Scientist: The target is the bacterial mRNA interferase YafQ: MNKLRTLLSLLIEEKSLPRHYCDHPLKGDWVGYHDIHIEPDWLLIYRIEGDKLHLIRTGTHSDLFKD

The starting minibinder is: QRRRRQLFVILDASVRDKKTGRRYRSRAIATIDTKTRTAVLTVQSNDPALNGLRADKKDLTVTELPNGLRITVPGRGPLDIPPSFKELALTIYQ

Predicted structure:
Amino acid sequence: MNKLRTLLSLLIEEKSLPRHYCDHPLKGDWVGYHDIHIEPDWLLIYRIEGDKLHLIRTGTHSDLFKD
Amino acid sequence: QRRRRQLFVILDASVRDKKTGRRYRSRAIATIDTKTRTAVLTVQSNDPALNGLRADKKDLTVTELPNGLRITVPGRGPLDIPPSFKELALTIYQ
Repeated sequence: MNKLRTLLSLLIEEKSLPRHYCDHPLKGDWVGYHDIHIEPDWLLIYRIEGDKLHLIRTGTHSDLFKD
Repeated sequence: QRRRRQLFVILDASVRDKKTGRRYRSRAIATIDTKTRTAVLTVQSNDPALNGLRADKKDLTVTELPNGLRITVPGRGPLDIPPSFKELALTIYQ
């Protein structure tokens, strides 16, 4: 739980993310969204719209991209 | 220093009525004001008991289930959150 809270604080406060989060934009149907690795197999998909932070999904790679 | 004011959390749920076999799908959006730390939950669903639900965070009851989380508003049907959204929901409603 602390790792997710730490990441959310960084995103809310608009601070730089350490490289190990592997923050990167998604493509295709998810254009405009980002994928962050809270842990190697614990992902967060999010989107920023101005001063709004949209948190869409969290889970393992298998959970999020099943099928 | 800049700070994002609003946090939107989208929680999707799907449940099958065991008696009828009908599948209900719900999308719950928690809108959090990061400055006041208040939140509102809104739900769109094909379950009439849940569709159009709007509740403040303080009026919700959160119950941990073996395979997810149950969010309850007095007088409305429960919203069961699947495991894939459990950590987000707990982070918001603890």

Colleague: All the structures and outcomes here are computed, not measured, and come from judging the interface in predicted complexes.

Scientist: What does F8M do in the binder's first strand?

Colleague: It ranks about level with the start, which remains the incumbent. Binder Phe8 lies against target Lys52 and His54, while its backbone hydrogen-bonds to target Leu53 and Leu55. Methionine keeps all of this except the Lys52 contact, so the aromatic ring seems dispensable.

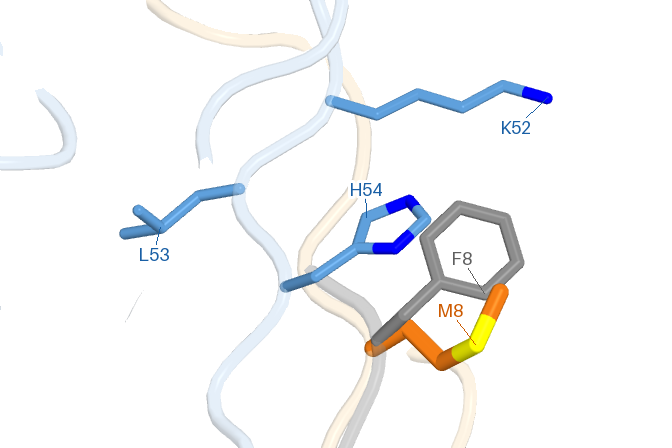
F8M beside target Lys52, Leu53 and His54, with the old side chain gray, the new one orange and target residues blue. Dashes in these pictures mark polar contacts in a single prediction; only those that persist from model to model count as bonds in the text.

Scientist: And I10T, farther along that strand?

Colleague: It outperforms the start in silico and becomes the incumbent. The smaller, more polar threonine keeps the backbone hydrogen bond to target Leu55 but gives up isoleucine's contact with target Ile56. Elsewhere, binder Arg2 reaches target Glu14, while the binder's helix loses some packing. These contacts don't clearly explain the gain.

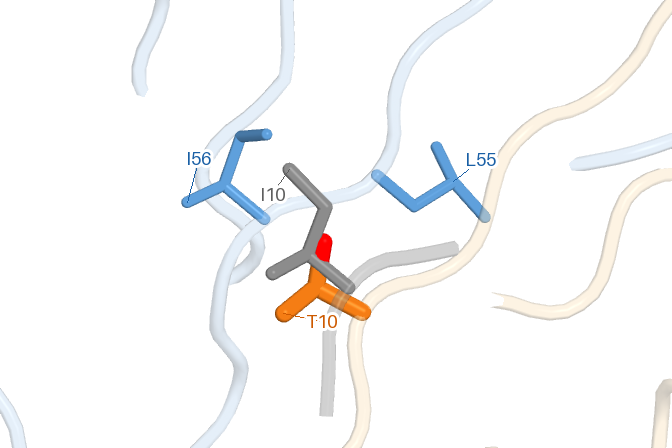
I10T with target Leu55 and Ile56.

Scientist: How does F8V/F85M fare?

Colleague: The pair ranks higher, and both mutations carry forward. Binder Val8 retains the backbone pairing and the contact with target His54, though not Lys52. In the helix, binder Phe85 only grazes target Ile56, whereas Met85 rests against target Thr58. Valine suits strands and methionine is flexible, but this trial can't apportion the credit.

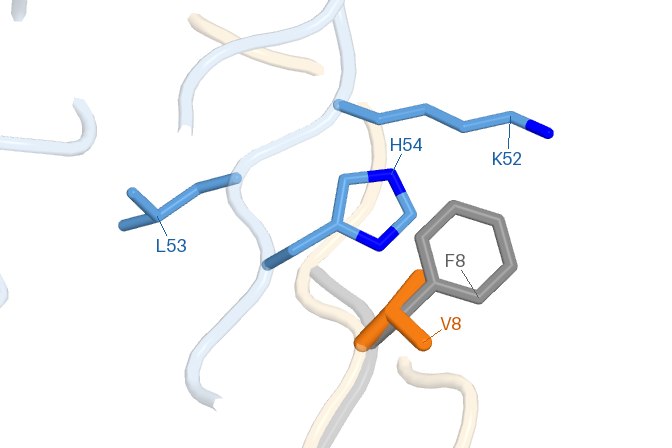
F8V with target Lys52, Leu53 and His54.

Scientist: What about R5P/L88F?

Colleague: It ranks far lower, so the incumbent stands. Proline has no backbone NH, and in the binder's opening loop it loses the backbone hydrogen bond to target Asp51. In the helix, binder Leu88 touches target Leu4 and Thr58, and phenylalanine adds Leu44 and Leu55. Disrupted pairing, an oversized ring or both could be responsible.

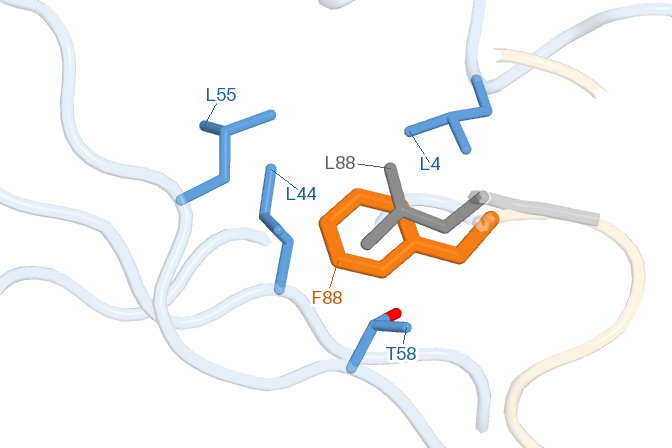
L88F among target Leu4, Leu44, Leu55 and Thr58.

Scientist: Back in the first strand, what comes of L7M?

Colleague: It is predicted to boost binding and joins the incumbent. Like leucine, binder Met7 touches target Leu53 and Leu55, but it also reaches Leu8 on a target helix. The longer, unbranched side chain probably fills this hydrophobic patch more completely.

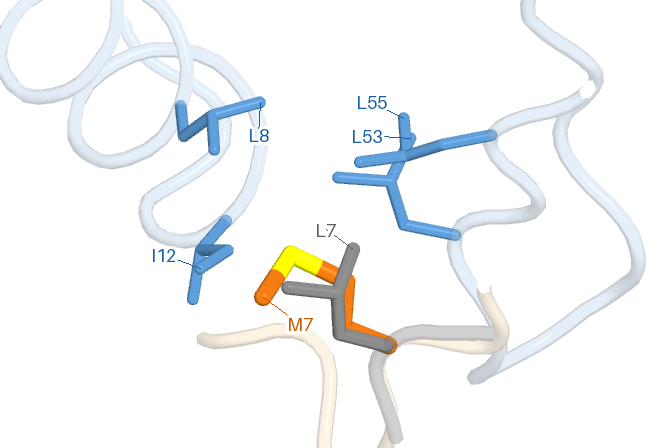
L7M with target Leu8, Ile12, Leu53 and Leu55.

Scientist: Where does R2H/M85W land?

Colleague: Lower than the incumbent, so neither mutation stays. Binder His2 still touches target Glu14 but lacks arginine's salt bridge, as expected of a mostly neutral side chain. Binder Met85 now contacts target Arg57, and tryptophan spreads onto Ile56 and Thr58 too, while binder Leu88 loses Thr58. Either lost charge or crowding could account for the drop.

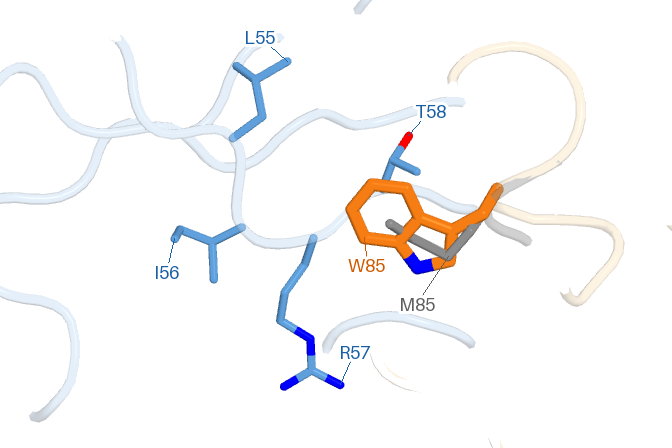
M85W with target Leu55, Ile56, Arg57 and Thr58.

Scientist: What happens with R4N in the opening loop?

Colleague: It underperforms in silico. Binder Arg4 forms a salt bridge with target Glu14, hydrogen-bonds to the backbone of Gly50 and lies against Ile48. Asparagine loses those interactions, despite gaining target Leu53 and a hydrogen bond to the backbone of Leu11. Arginine's reach and charge both appear useful.

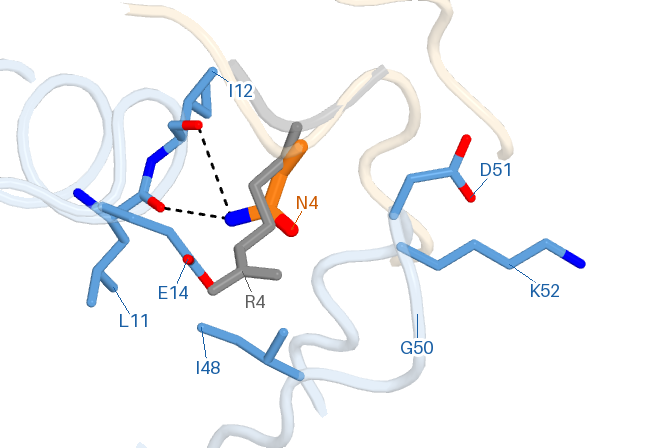
R4N with target Leu11, Ile12, Glu14, Ile48 and Gly50.

Scientist: And T91F, in the binder's helix?

Colleague: That is predicted to diminish binding. Binder Thr91 sits against target Leu4 and Arg5, while phenylalanine keeps Arg5 and trades Leu4 for Leu8. A compact side chain may fit better against this target helix, even with leucines nearby.

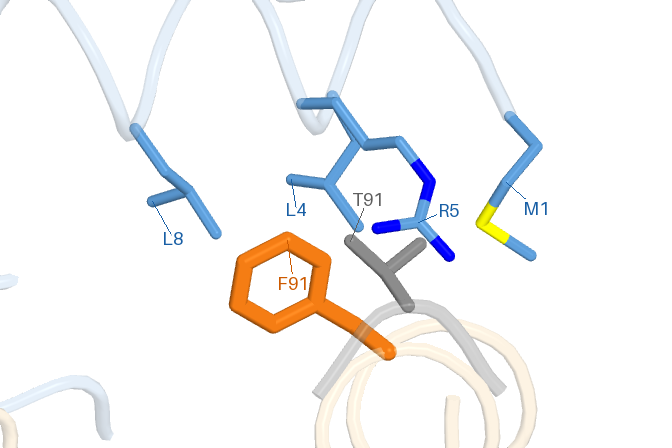
T91F with target Met1, Leu4, Arg5 and Leu8.

Scientist: How about L88S, a turn earlier?

Colleague: It underperforms by a wide margin in silico. Binder Leu88 nestles against target Leu4, Leu55 and Thr58, whereas serine only skims the target's Ile56 to Thr58 stretch. Binder Glu87 also loses target Trp42. Other helix residues pick up contacts, but these apparently can't replace a hydrophobic anchor.

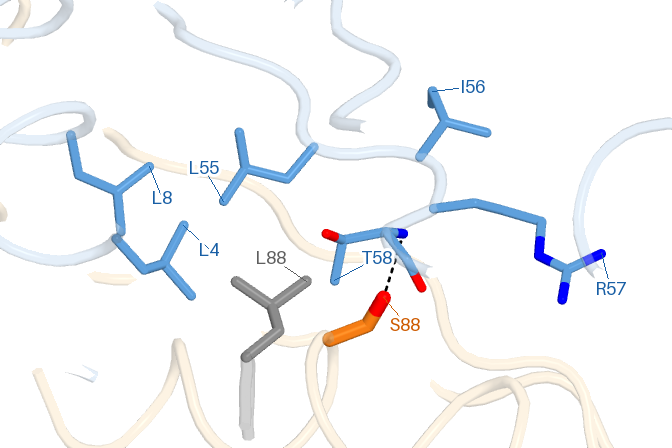
L88S with target Leu4, Leu8 and Leu55 through Thr58.

Scientist: What does the charge reversal R37D do?

Colleague: The ranking is essentially unchanged, and the incumbent stays. On the binder's third strand, neither arginine nor aspartate makes lasting contact with the target, which probably explains the tolerance. Elsewhere, binder Asp12 gains a salt bridge to target Arg57, but binder Arg27 brings a like charge near that same residue.

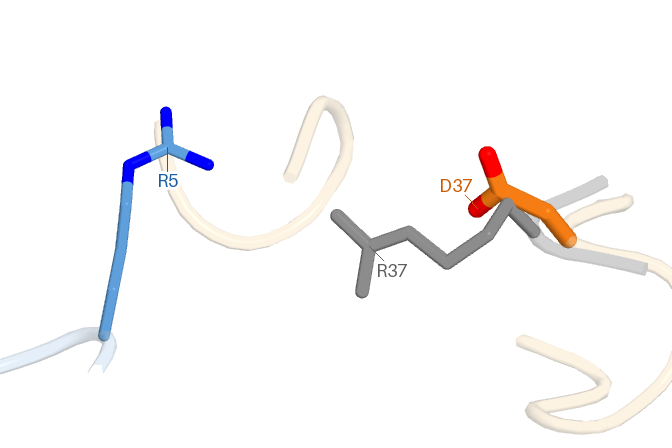
R37D with target Arg5.

Scientist: How does Q6N/V8E compare?

Colleague: It ranks lower. Both positions keep their backbone pairing, but the shorter binder Asn6 loses glutamine's packing against target Lys52. Binder Glu8 adds a salt bridge to that lysine and a hydrogen bond to target His54. The opening loop also rearranges its contacts, and binder Arg2 loses target Glu14. Neither mutation can be blamed alone, but a new salt bridge is no guarantee of improvement.

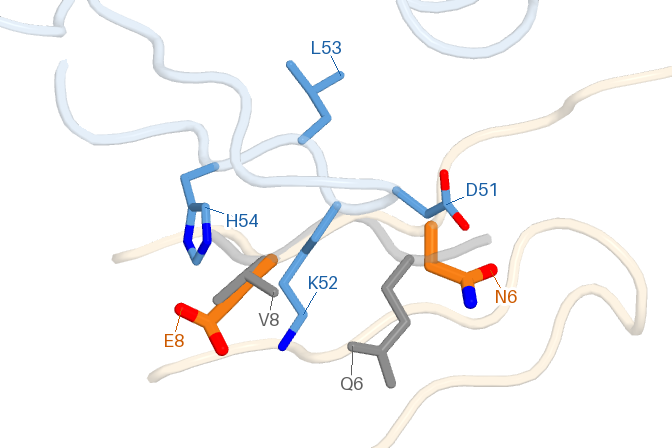
Q6N/V8E with target Asp51, Lys52, Leu53 and His54.

Scientist: And Q6D/V8M at the same positions?

Colleague: That pair ranks far lower. The backbone pairing survives and binder Met8 touches target His54 as valine does, but binder Asp6 loses target Lys52, and binder Arg2 again loses its salt bridge. Since F8M is neutral in the starting design, suspicion falls on aspartate, a poor strand former, though no trial isolates it.

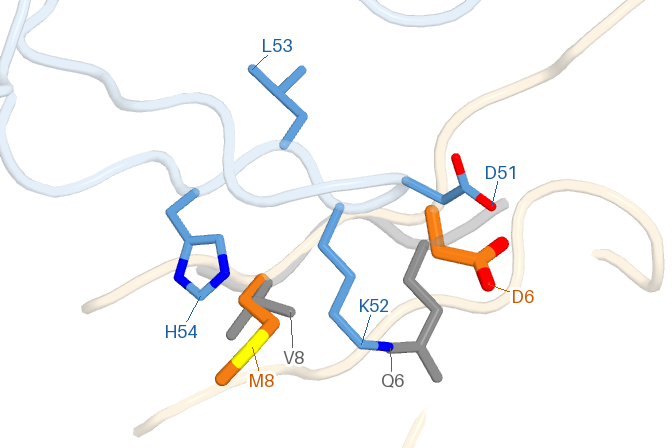
Q6D/V8M with target Asp51, Lys52, Leu53 and His54.

Scientist: What is the effect of R2Y?

Colleague: It is predicted to diminish binding. Binder Arg2 pairs with target Glu14, while the uncharged tyrosine finds no stable partner. Binder Arg3 also loses its salt bridge to target Glu13, and the loop's backbone hydrogen bonds shift. As with histidine, the positive charge may be missed beside this acidic patch.

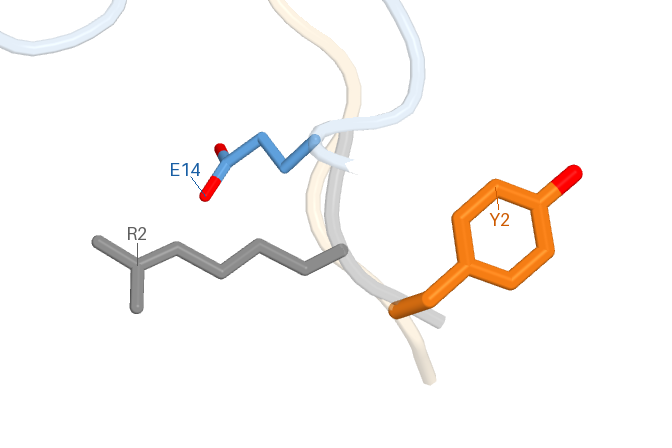
R2Y with target Glu14.

Scientist: Returning to the helix, what about M85Q?

Colleague: It outperforms the incumbent in silico and takes its place. Binder Met85 leans on target Arg57, which glutamine only brushes. Binder Leu88 gains target Arg57 and loses Leu4, while binder Thr91 gains target Leu8 and loses Arg5. A polar residue may suit this charged edge and let the helix settle differently, but the contacts give no firm explanation.

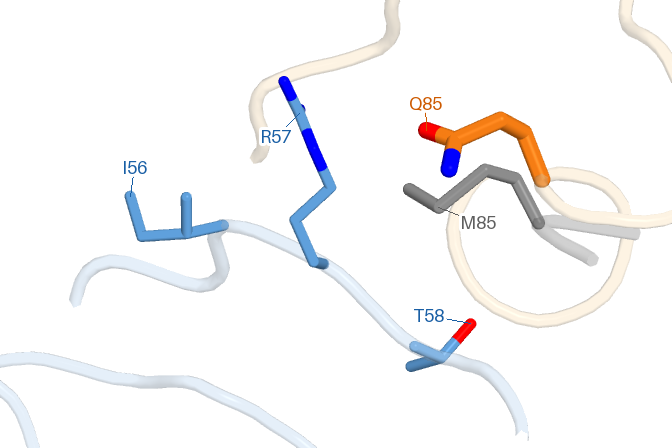
M85Q with target Ile56, Arg57 and Thr58.

Scientist: How does V9D do in the first strand?

Colleague: It ranks far lower, and the binder adopts a different pose. Binder Val9 rests on target Leu55, whereas aspartate holds no consistent contact. Burying a charge against leucine is costly, which plausibly unsettles the whole arrangement.

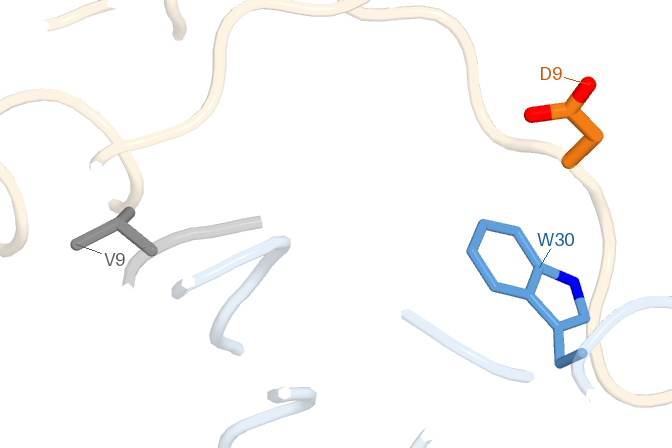
V9D with target Trp30, the old binder laid onto the new pose.

Scientist: What does R4F give?

Colleague: It underperforms in silico. Binder Phe4 gains contacts with target Leu11, Lys52 and Leu53, but loses arginine's salt bridge to Glu14 and the hydrogen bonds to Ile12 and Gly50. Together with R4N, this suggests that other packing doesn't make up for arginine's polar network.

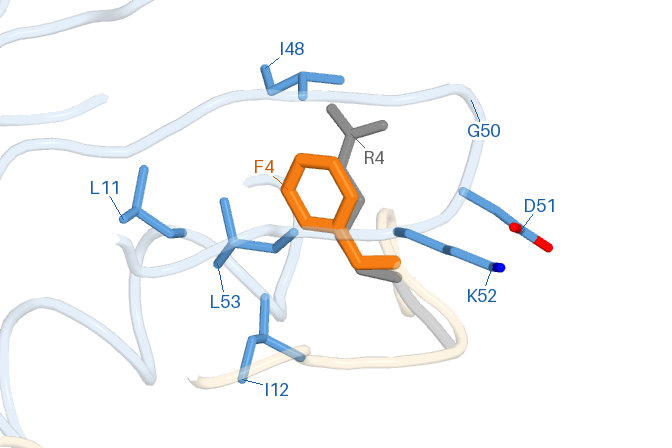
R4F with target Leu11, Ile12, Ile48 and Gly50 through Leu53.

Scientist: And V9W?

Colleague: It ranks lower and is not kept. Tryptophan touches target Leu55 as valine does, but binder Met7 shifts from that leucine to target Ile12, and binder Leu88 and Thr91 lose target Arg57 and Leu8, respectively. The bulky ring probably displaces its neighbors, a milder penalty than aspartate's.

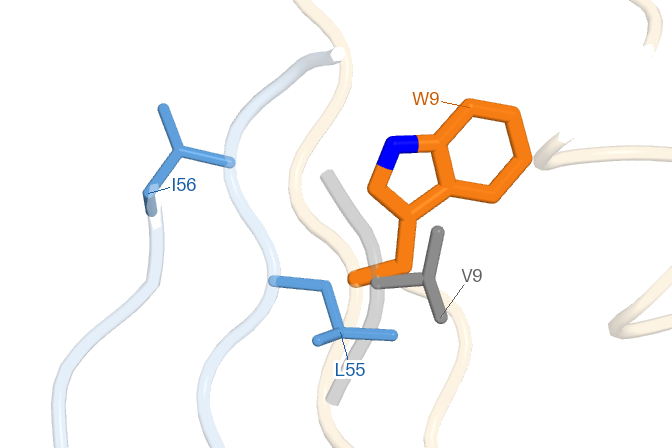
V9W with target Leu55 and Ile56.

Scientist: Which design is best overall?

Colleague: The one carrying L7M/F8V/I10T/F85Q, which ranks far higher than the start: QRRRRQMVVTLDASVRDKKTGRRYRSRAIATIDTKTRTAVLTVQSNDPALNGLRADKKDLTVTELPNGLRITVPGRGPLDIPPSQKELALTIYQ

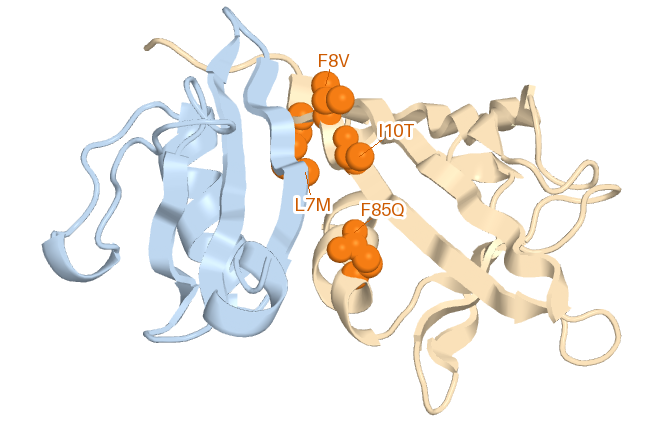
The final complex, with the target pale blue, the binder pale orange and side chains that differ from the start as orange spheres.

Scientist: So what does this target want from a binder?

Colleague: The predictions favor a stretch, binder residues 5 to 10, whose backbone pairs with target Asp51, Leu53 and Leu55. Along it, they favor methionine at 7 to reach the target's leucines and a small hydrophobic residue at 9. Threonine beats isoleucine at 10, position 8 tolerates several uncharged side chains, and glutamine looks preferable at 6, though only paired mutations support that.

In the opening loop, they favor arginines at binder positions 2 and 4, facing target Glu14. In the binder's helix, they favor leucine as the anchor at 88, compact threonine at 91 and polar glutamine at 85.

They argue most strongly against aspartate at 9 and serine at 88, and against the pairs R5P/L88F and Q6D/V8M. They also disfavor removing those loop arginines or putting large aromatics at 9 and 91. Fit appears to matter more here than simply touching more of the target.